The starting design was an antibody Fv modelled against a bacterial four-helix bundle protein. All structures and effects described here were computed, by predicting each complex and evaluating its interface, and none was measured.

Target sequence: MEKNVKKELDTIKQMVLRWQKSYLGWARDDGGNDYLIEEFSEEISMYVSPLVRRLCENDFLTSFEHHEFMDSCYNQLNELHDLIKIKEAETKTKPKGIWA

Starting design: VH: QVQLVESGGGVVRPGRSLRLSCAASGFTFSDHRMNWVRQAPGKGLEWVAYILFFGNSKYYRDSVKGRFTISRDDSKNTLYLQMNSLRTEDTAVYYCAREVRVFPDGGPPQHAMEVWGLGTTVTVSS VL: DIVMTQSPLSLSVTPGEPASISCRSSQSHVHSDGKTYPDWYLQKPGHSPQLLIYLDSDRASGVPDRFSGSGSGTEYTLKISRVEAEDVGVYYCMQRWMLYITFGQGTKLEIK

Here is the predicted structure of the unmutated complex.
């Protein structure tokens, strides 16, 4: 992978991370958050995936590098889902066995 | 030129069904989230439903859930609203609206209803 | 659940004078940055609605700079610095929370 291509991919990765943090900023403690996951997934698929696919189609990435990078983007979606579920669980109950 | 044209409105009795269509032209229809918004005579705007890309996710106001179905056919550039078990309170002008993706600095893309059709009138009366 | 309350519901303005329309959400939930990012729409008499302001303060394409939006928390304001005859119509604020879209009840603007 060329140095300039790696820099571009790192920029895209940081953009996706900023998006995830902003989506989390809308999350409610009392639920009703599934739409955040669906909208974030939609933006990865409609905006990020075409950018990275063009790099692969123009031979700047191998097929393996393409799939590895997209897996890392979708992992941010899974992390958002987990962070939201933690937030919802904390509202309902505090963990037993940990005392302030 | 970007255009949305609604059709399928009419006068029906309560309990009947109607299917609204919104024909889109002048843009890549599959790239846009779509909405139905209604306006009862002399009243304000009321959101009815929206549909994400590819039709994977559909969202409805509570008062129409189970009665109305939003759908899209990207091969025909057409948005639909199937309205079943119609009630008098469903009487309105129905608009379709196209969302545009907008990019705030440092945040994810957001969506706004930029393009609206002219509306089609649904009257539900006995 | 969420109600968007506009004030005033009607106003009558002399051409060239400013106007201000407020919008308040019944819910205290906001983004972690303290804002709810409402949109504003104008429906001119006999026309479909048109987007005026999105994300609290950004003007849609072709909207004159005499229109501005601002606010924080659950309270937001649309200002018109100098009202013109073409500004007549009903103004709606709009927000999206918990997958629902909610419009305010509308503010009718007329010329004196």
């Amino acid at each position: 992978m060329e140095k300039n291509v790696k820099k571009e991919l790192d920029t895209i990765k940081q953009m996706v991370l900023r998006w995830q943090k902003s989506y989390l900023g809308w999350a409610r403690d009392d639920g009703g958050n599934d739409y955040l996951i669906e909208e974030f997934s939609e933006e990865i698929s409609m905006y990020v995936s075409p950018l990275v696919r063009r790099l692969c189609e123009n031979d700047f990435l191998t097929s393996f590098e393409h799939h590895e990078f997209m897996d890392s983007c979708y992992n941010q979606l899974n992390e958002l889902h987990d962070l939201i579920k933690i937030k919802e669980a904390e509202t309902k109950t505090k963990p037993k066995g940990i005392w302030a | 030129q970007v255009q949305l044209v609604e059709s399928g409105g009419g006068v029906v009795r309560p309990g009947r069904s109607l299917r609204l269509s919104c024909a889109a032209s002048g843009f890549t229809f599959s790239d846009h989230r779509m909405n139905w918004v209604r306006q009862a005579p002399g009243k304000g705007l009321e959101w009815v439903a929206y549909i994400l890309f590819f039709g994977n996710s559909k969202y409805y106001r509570d008062s129409v859930k189970g009665r109305f179905t939003i759908s899209r056919d990207d091969s025909k550039n057409t948005l639909y609203l199937q309205m079943n078990s119609l009630r008098t309170e469903d009487t309105a002008v129905y608009y379709c609206a196209r969302e545009v993706r907008v990019f705030p600095d440092g945040g994810p893309p957001q969506h706004a209803m930029e393009v609206w059709g002219l509306g089609t009138t649904v009257t539900v009366s006995s | 659940d969420i109600v968007m309350t506009q004030s005033p519901l009607s106003l009558s303005v002399t051409p060239g004078e400013p106007a201000s329309i407020s919008c308040r959400s019944s819910q205290s939930h906001v983004h972690s940055d303290g804002k709810t990012y409402p949109d504003w729409y104008l429906q001119k008499p006999g026309h479909s609605p048109q987007l005026l302001i999105y994300l609290d303060s950004d003007r849609a394409s072709g909207v004159p700079d005499r229109f501005s939006g601002s606010g924080s928390g659950t309270e937001y304001t649309l200002k018109i610095s100098r009202v013109e005859a073409e500004d007549v119509g009903v103004y709606y604020c709009m927000q999206r929370w918990m997958l629902y879209i909610t419009f305010g009840q509308g503010t009718k603007l007329e010329i004196k």

Residues are numbered sequentially along each chain, not by an antibody convention. The heavy chain sat across an acidic helical face of the target formed by Glu38, Glu39, Glu42 and Glu43. Heavy-chain Arg33 and Arg101 made salt bridges there, while CDR-H3 Pro108 and Pro109 lay against target Trp19. The light chain covered the neighboring surface around target Trp26, Arg28 and Tyr35.

## Round 1: light-chain Leu99

Proline in place of light-chain Leu99 was computed to be favorable and became part of the running best. Both residues rested against target Tyr35 from CDR-L3. Elsewhere, light-chain His31 lost a hydrogen bond to target Ser22, and light-chain Trp97 and Met98 lost contact with target Trp26 and Arg28, respectively. The contacts did not explain the gain, though proline may have helped by stiffening the loop.

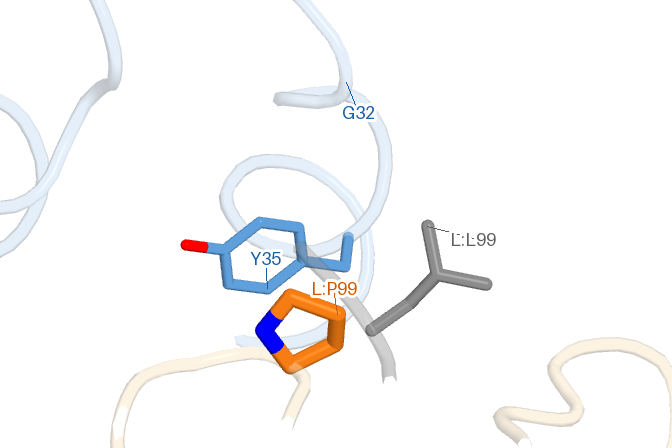
Proline (orange) in place of light-chain Leu99 (gray), with target Gly32 and Tyr35 in blue. The close-ups each come from a single predicted structure, whose polar contacts are dashed; the text follows the consensus of the predictions, so the two can differ.

## Round 2: heavy-chain His111

Arginine in place of heavy-chain His111 was computed to be neutral and was not kept. This CDR-H3 position exchanged a hydrogen bond to target Glu43 for salt bridges to Glu42 and Glu43. However, heavy-chain Arg33 lost its bridge to target Glu43, and heavy-chain Tyr50 its hydrogen bond to target Glu39. The new arginine may have competed for partners that were already engaged.

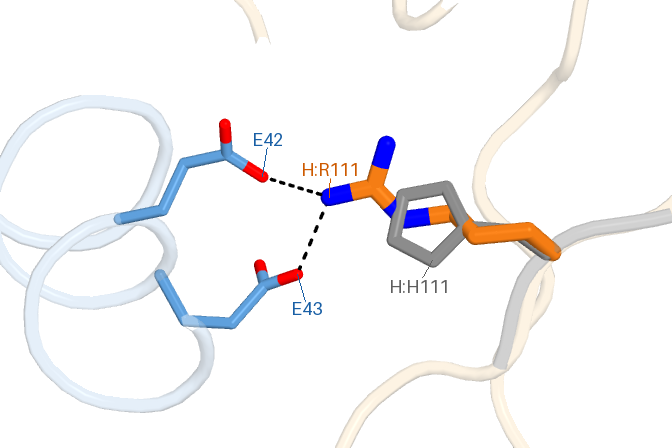
Arginine in place of heavy-chain His111, with target Glu42 and Glu43.

## Round 3: light-chain Asp33

Asparagine in place of light-chain Asp33 made little computed difference, and the running best stood. The CDR-L1 aspartate had touched target Lys21 and made backbone hydrogen bonds with Ser22. Asparagine held no lasting contact, and light-chain His31 came away from target Gly25, suggesting that this edge contributed little.

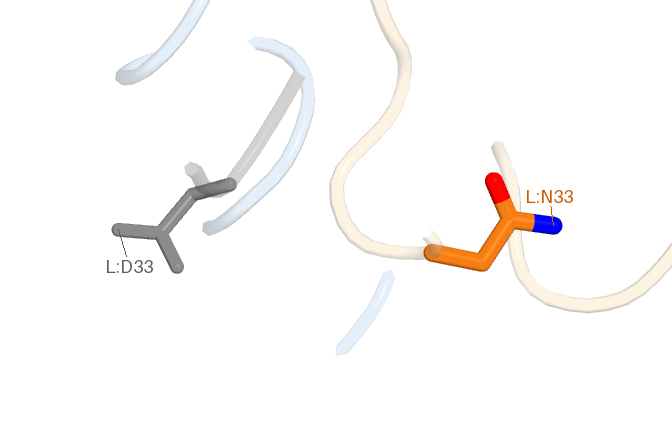
Asparagine in place of light-chain Asp33, with the earlier binder overlaid on the new pose.

## Round 4: light-chain Thr36

With leucine in place of light-chain Thr36, the computed effect was neutral, so threonine stayed. Threonine had leaned on target Trp26 from CDR-L1, whereas leucine only grazed it. Light-chain Trp97 gained contact with the same tryptophan, perhaps making up the difference.

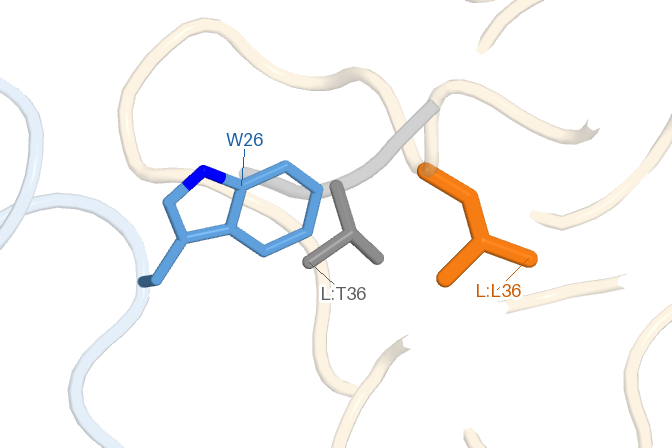
Leucine in place of light-chain Thr36 near target Trp26, with the earlier binder overlaid on the new pose.

## Round 5: heavy-chain Arg101

Lysine in place of heavy-chain Arg101 was computed to be an even trade and was set aside. The CDR-H3 arginine had formed a salt bridge with target Glu43, while lysine lay against Tyr47 instead. Heavy-chain Leu52 gained contact with target Glu39, and heavy-chain Arg33 lost its bridge to target Glu42. Keeping a positive charge near this acidic face may have mattered more than the exact pairing.

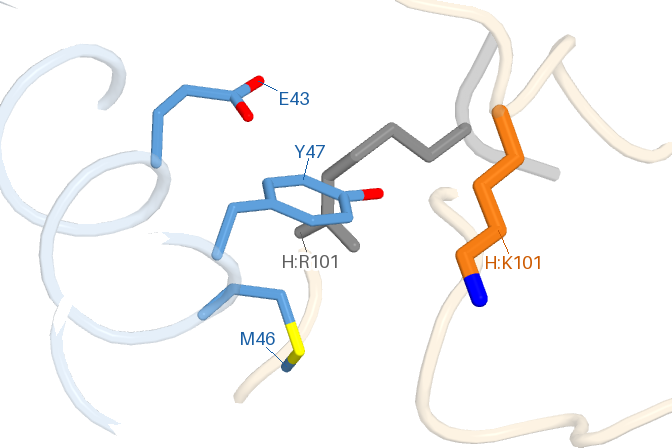
Lysine in place of heavy-chain Arg101, with target Glu43, Met46 and Tyr47.

## Round 6: heavy-chain Phe53

Alanine in place of heavy-chain Phe53 was computed to be strongly favorable and was carried forward. The CDR-H2 phenylalanine had pressed against target Glu42 and Met46. Alanine gave up the packing against Glu42 but kept the backbone hydrogen bond to it, along with the Met46 contact.

Around it, target Glu42 gained packing from heavy-chain Arg33 and a backbone hydrogen bond from heavy-chain Phe54, while heavy-chain Leu52 reached target Glu39. The bulky ring had probably kept its neighbors from settling onto the helix.

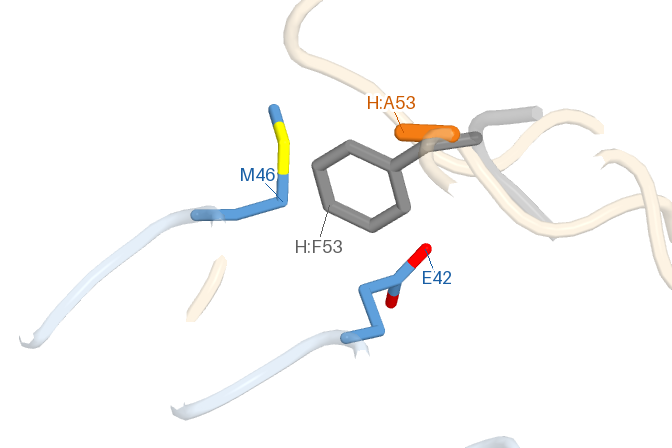
Alanine in place of heavy-chain Phe53, with target Glu42 and Met46.

## Round 7: heavy-chain Glu114 and light-chain Met98

Aspartate in place of heavy-chain Glu114, together with glycine in place of light-chain Met98, was computed to be favorable, and both joined the running best. Neither acid at the CDR-H3 position made a lasting target contact. In CDR-L3, methionine had lain against target Trp26 and Tyr35. Glycine lost that packing, kept a backbone hydrogen bond to Tyr35 and added one to target Arg28. Its flexibility may have let the backbone fit more closely, but neither swap was tested alone, so the credit could not be assigned.

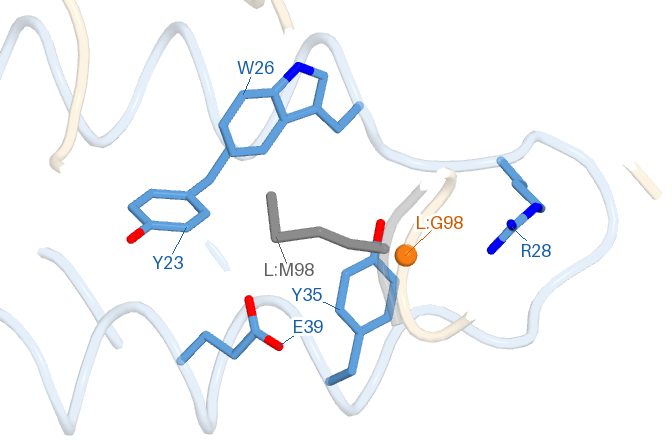
Glycine in place of light-chain Met98, with target Tyr23, Trp26, Arg28, Tyr35 and Glu39.

## Round 8: heavy-chain Arg101

Asparagine in place of heavy-chain Arg101 was computed to be strongly unfavorable and was dropped. Arginine had spanned target Glu43 and Tyr47, with a salt bridge to the glutamate. Asparagine touched and hydrogen-bonded Tyr47 alone. Despite some new contacts elsewhere, backbone hydrogen bonds from heavy-chain Gly107 to target Trp19 and from light-chain Gly98 to target Arg28 disappeared. Since lysine had been tolerated, the loss of charge and reach was the likely cause.

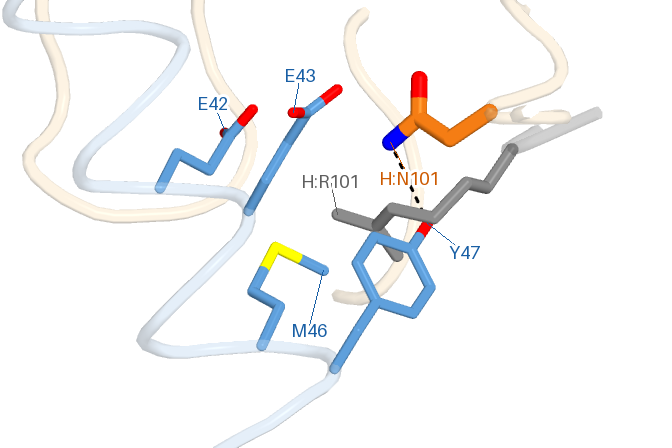
Asparagine in place of heavy-chain Arg101, with target Glu42, Glu43, Met46 and Tyr47.

## Round 9: heavy-chain Asp31

Glutamate in place of heavy-chain Asp31 was computed to be neutral, leaving the running best unchanged. The longer CDR-H1 side chain settled against target Met46, which aspartate had only brushed. Heavy-chain Ala53 lost its own contact with that methionine, so one contact apparently replaced another.

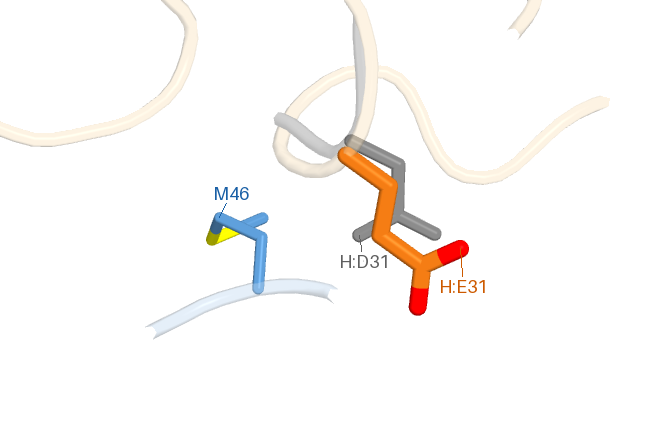
Glutamate in place of heavy-chain Asp31, with target Met46.

## Round 10: heavy-chain Leu52

Serine in place of heavy-chain Leu52 had an unfavorable computed effect, and leucine was retained. From CDR-H2, leucine had stretched across target Glu38, Glu39 and Glu42, whereas serine scarcely reached Glu42. Heavy-chain Arg33 also lost its packing against target Glu39 and Glu42 and its salt bridge to Glu39. Leucine probably both covered the nonpolar stems of the glutamates and braced the arginine.

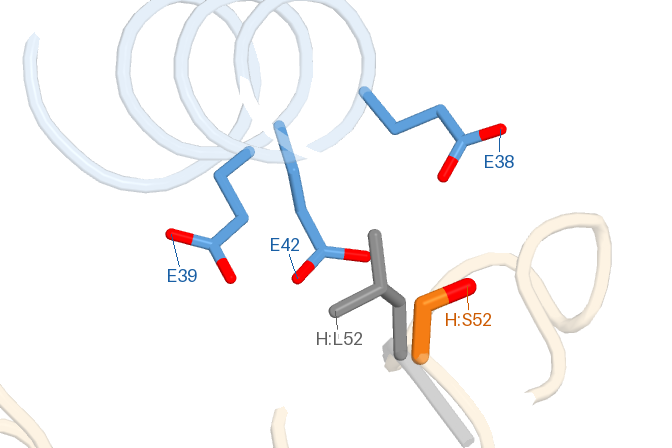
Serine in place of heavy-chain Leu52, with target Glu38, Glu39 and Glu42.

## Round 11: heavy-chain Arg33

Tyrosine in place of heavy-chain Arg33 was computed to be highly unfavorable and was discarded. The CDR-H1 arginine had formed salt bridges with target Glu39, Glu42 and Glu43. Tyrosine still lay against Glu39 and Glu42 and hydrogen-bonded Glu43, while nearby heavy-chain contacts with target Glu42 and Met46 were reshuffled. A neutral ring could apparently fill the space but could not offset the clustered negative charge.

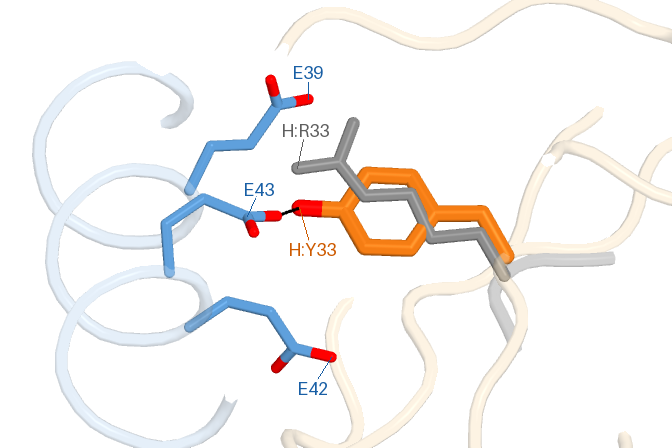
Tyrosine in place of heavy-chain Arg33, with target Glu39, Glu42 and Glu43.

## Round 12: heavy-chain Phe54

Tyrosine in place of heavy-chain Phe54 brought no appreciable computed change and was not adopted. Both CDR-H2 residues covered target Glu42, Ser45 and Met46 and made the same backbone hydrogen bond to Glu42. The added hydroxyl found no evident partner on the target.

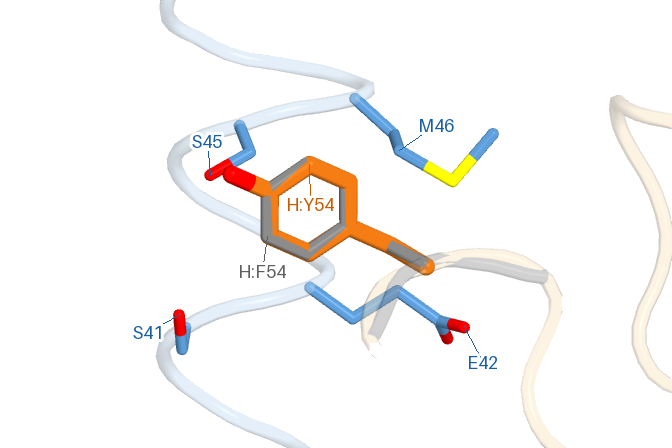
Tyrosine in place of heavy-chain Phe54, with target Ser41, Glu42, Ser45 and Met46.

## Round 13: heavy-chain Ser57 and light-chain Tyr100

Glycine in place of heavy-chain Ser57 and lysine in place of light-chain Tyr100 were together computed to be neutral, and neither was kept. The CDR-H2 serine's contact with target Glu38 dwindled with glycine, and lysine lost the CDR-L3 tyrosine's glancing touch on target Arg28. Both contacts seemed peripheral.

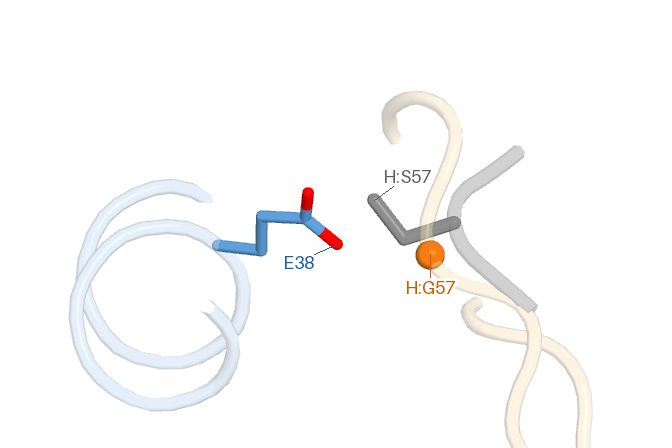
Glycine in place of heavy-chain Ser57, with target Glu38.

## Round 14: light-chain His29

Valine in place of light-chain His29 was computed to be neither favorable nor unfavorable, so histidine remained. In the running best, this CDR-L1 residue only skimmed target Trp26, and valine made no persistent contact. There was presumably little to lose.

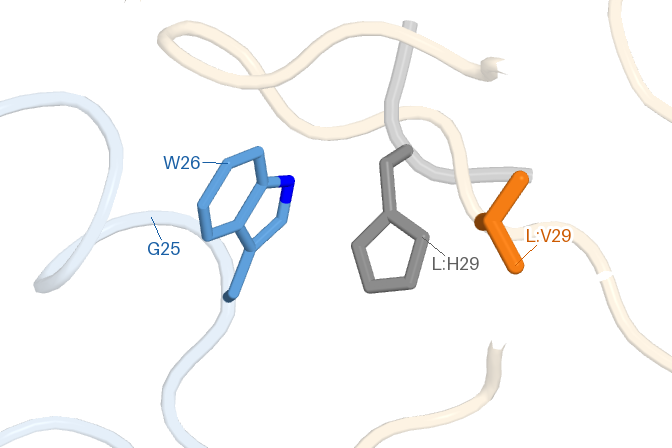
Valine in place of light-chain His29, with target Gly25 and Trp26.

## Round 15: heavy-chain Arg33 and light-chain Asp33

Glutamate in place of heavy-chain Arg33, with tyrosine in place of light-chain Asp33, was computed to be strongly unfavorable, and both were dropped. The arginine's salt bridges gave way to a negative charge beside target Glu42 and Glu43. The light-chain position traded contact with target Lys21 for a backbone hydrogen bond to Trp26. Heavy-chain Leu52 also parted from target Glu39, and light-chain Gly98 lost its bond to target Arg28. Charge repulsion was a plausible cause, consistent with round 11, although the pairing left each swap's share unknown.

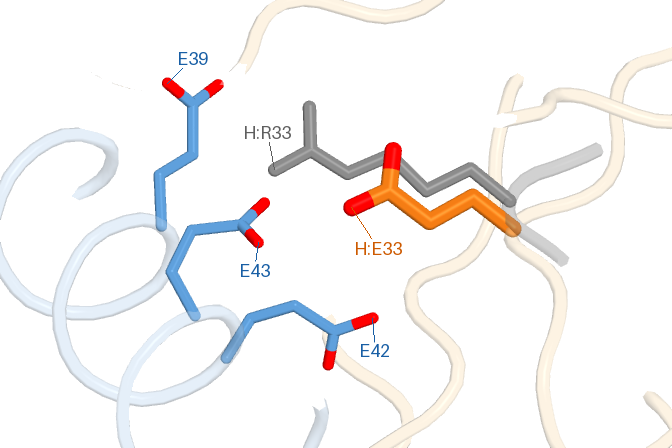
Glutamate in place of heavy-chain Arg33, with target Glu39, Glu42 and Glu43.

## Round 16: heavy-chain Arg101

With phenylalanine in place of heavy-chain Arg101, the computed effect was unfavorable, and arginine stayed. The ring nestled among target Trp19, Glu43 and Tyr47 but could form no salt bridge. Heavy-chain Phe103 moved from target Tyr47 to Trp19, which lost its contacts with heavy-chain Gly107 and Pro108. Broader packing may explain why phenylalanine cost less than asparagine, yet of the replacements only positively charged lysine had matched arginine.

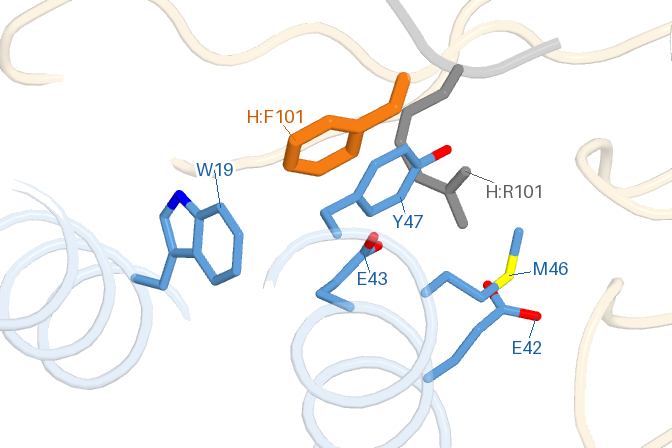
Phenylalanine in place of heavy-chain Arg101, with target Trp19, Glu42, Glu43, Met46 and Tyr47.

## Round 17: heavy-chain Pro109 and light-chain Tyr100

Alanine in place of heavy-chain Pro109 and leucine in place of light-chain Tyr100 were jointly computed to be unfavorable and were not carried forward. Proline had sat against target Trp19 and Glu43, whereas alanine hardly reached Glu43. Leucine lost the tyrosine's faint contact with target Arg28. The pose shifted, adding CDR-L1 contacts while CDR-H3 lost others with target Trp19 and Tyr47, and heavy-chain Arg33 lost its bridge to target Glu43. Proline may have held CDR-H3 in shape, though its swap was never isolated.

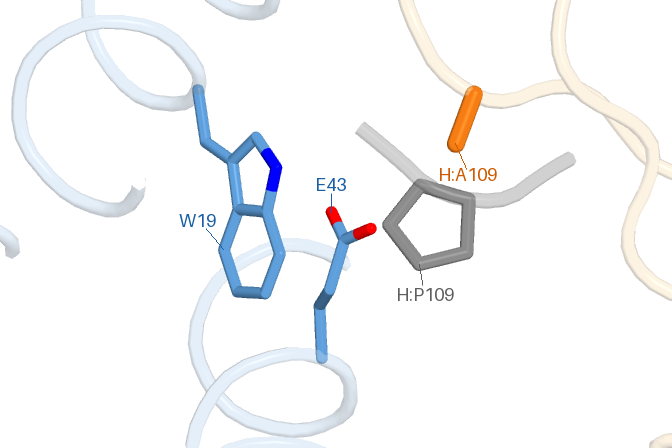
Alanine in place of heavy-chain Pro109, with target Trp19 and Glu43.

## The best design and what the target favored

The best design overall came from round 7 and was computed to be far more favorable than the start. Its heavy chain carried alanine in place of Phe53 and aspartate in place of Glu114, and its light chain glycine in place of Met98 and proline in place of Leu99. Its interface was predicted with confidence.

Final design: VH: QVQLVESGGGVVRPGRSLRLSCAASGFTFSDHRMNWVRQAPGKGLEWVAYILAFGNSKYYRDSVKGRFTISRDDSKNTLYLQMNSLRTEDTAVYYCAREVRVFPDGGPPQHAMDVWGLGTTVTVSS VL: DIVMTQSPLSLSVTPGEPASISCRSSQSHVHSDGKTYPDWYLQKPGHSPQLLIYLDSDRASGVPDRFSGSGSGTEYTLKISRVEAEDVGVYYCMQRWGPYITFGQGTKLEIK

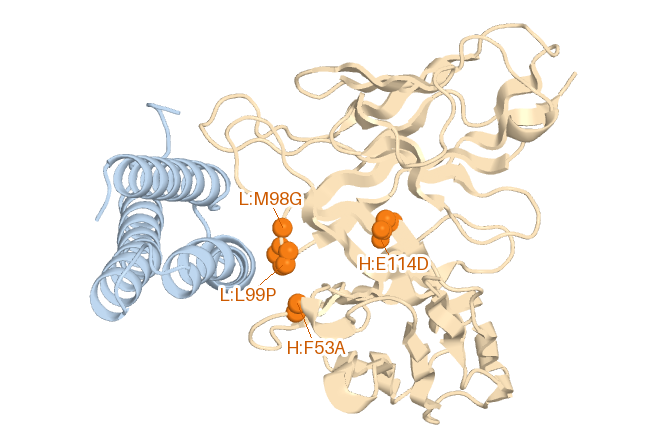
The final complex, with the target in pale blue, the binder in pale orange and the side chains that differ from the start as orange spheres.

The predictions favored positive charge facing target Glu39, Glu42 and Glu43, supplied by arginine at heavy-chain position 33 and arginine or lysine at 101. A further arginine at heavy-chain 111 added nothing. Along the same helix, they favored a heavy-chain CDR-H2 with hydrophobic leucine at 52, small alanine at 53 and an aromatic ring at 54. Less certainly, they supported heavy-chain Pro109 against target Trp19. Near target Arg28 and Tyr35, they favored light-chain proline at 99 and possibly glycine at 98, while single swaps in CDR-L1 mattered little. The choices predicted to weaken binding were neutral or acidic residues at heavy-chain 33, uncharged ones at 101, a small polar residue at 52 and a bulky ring at 53.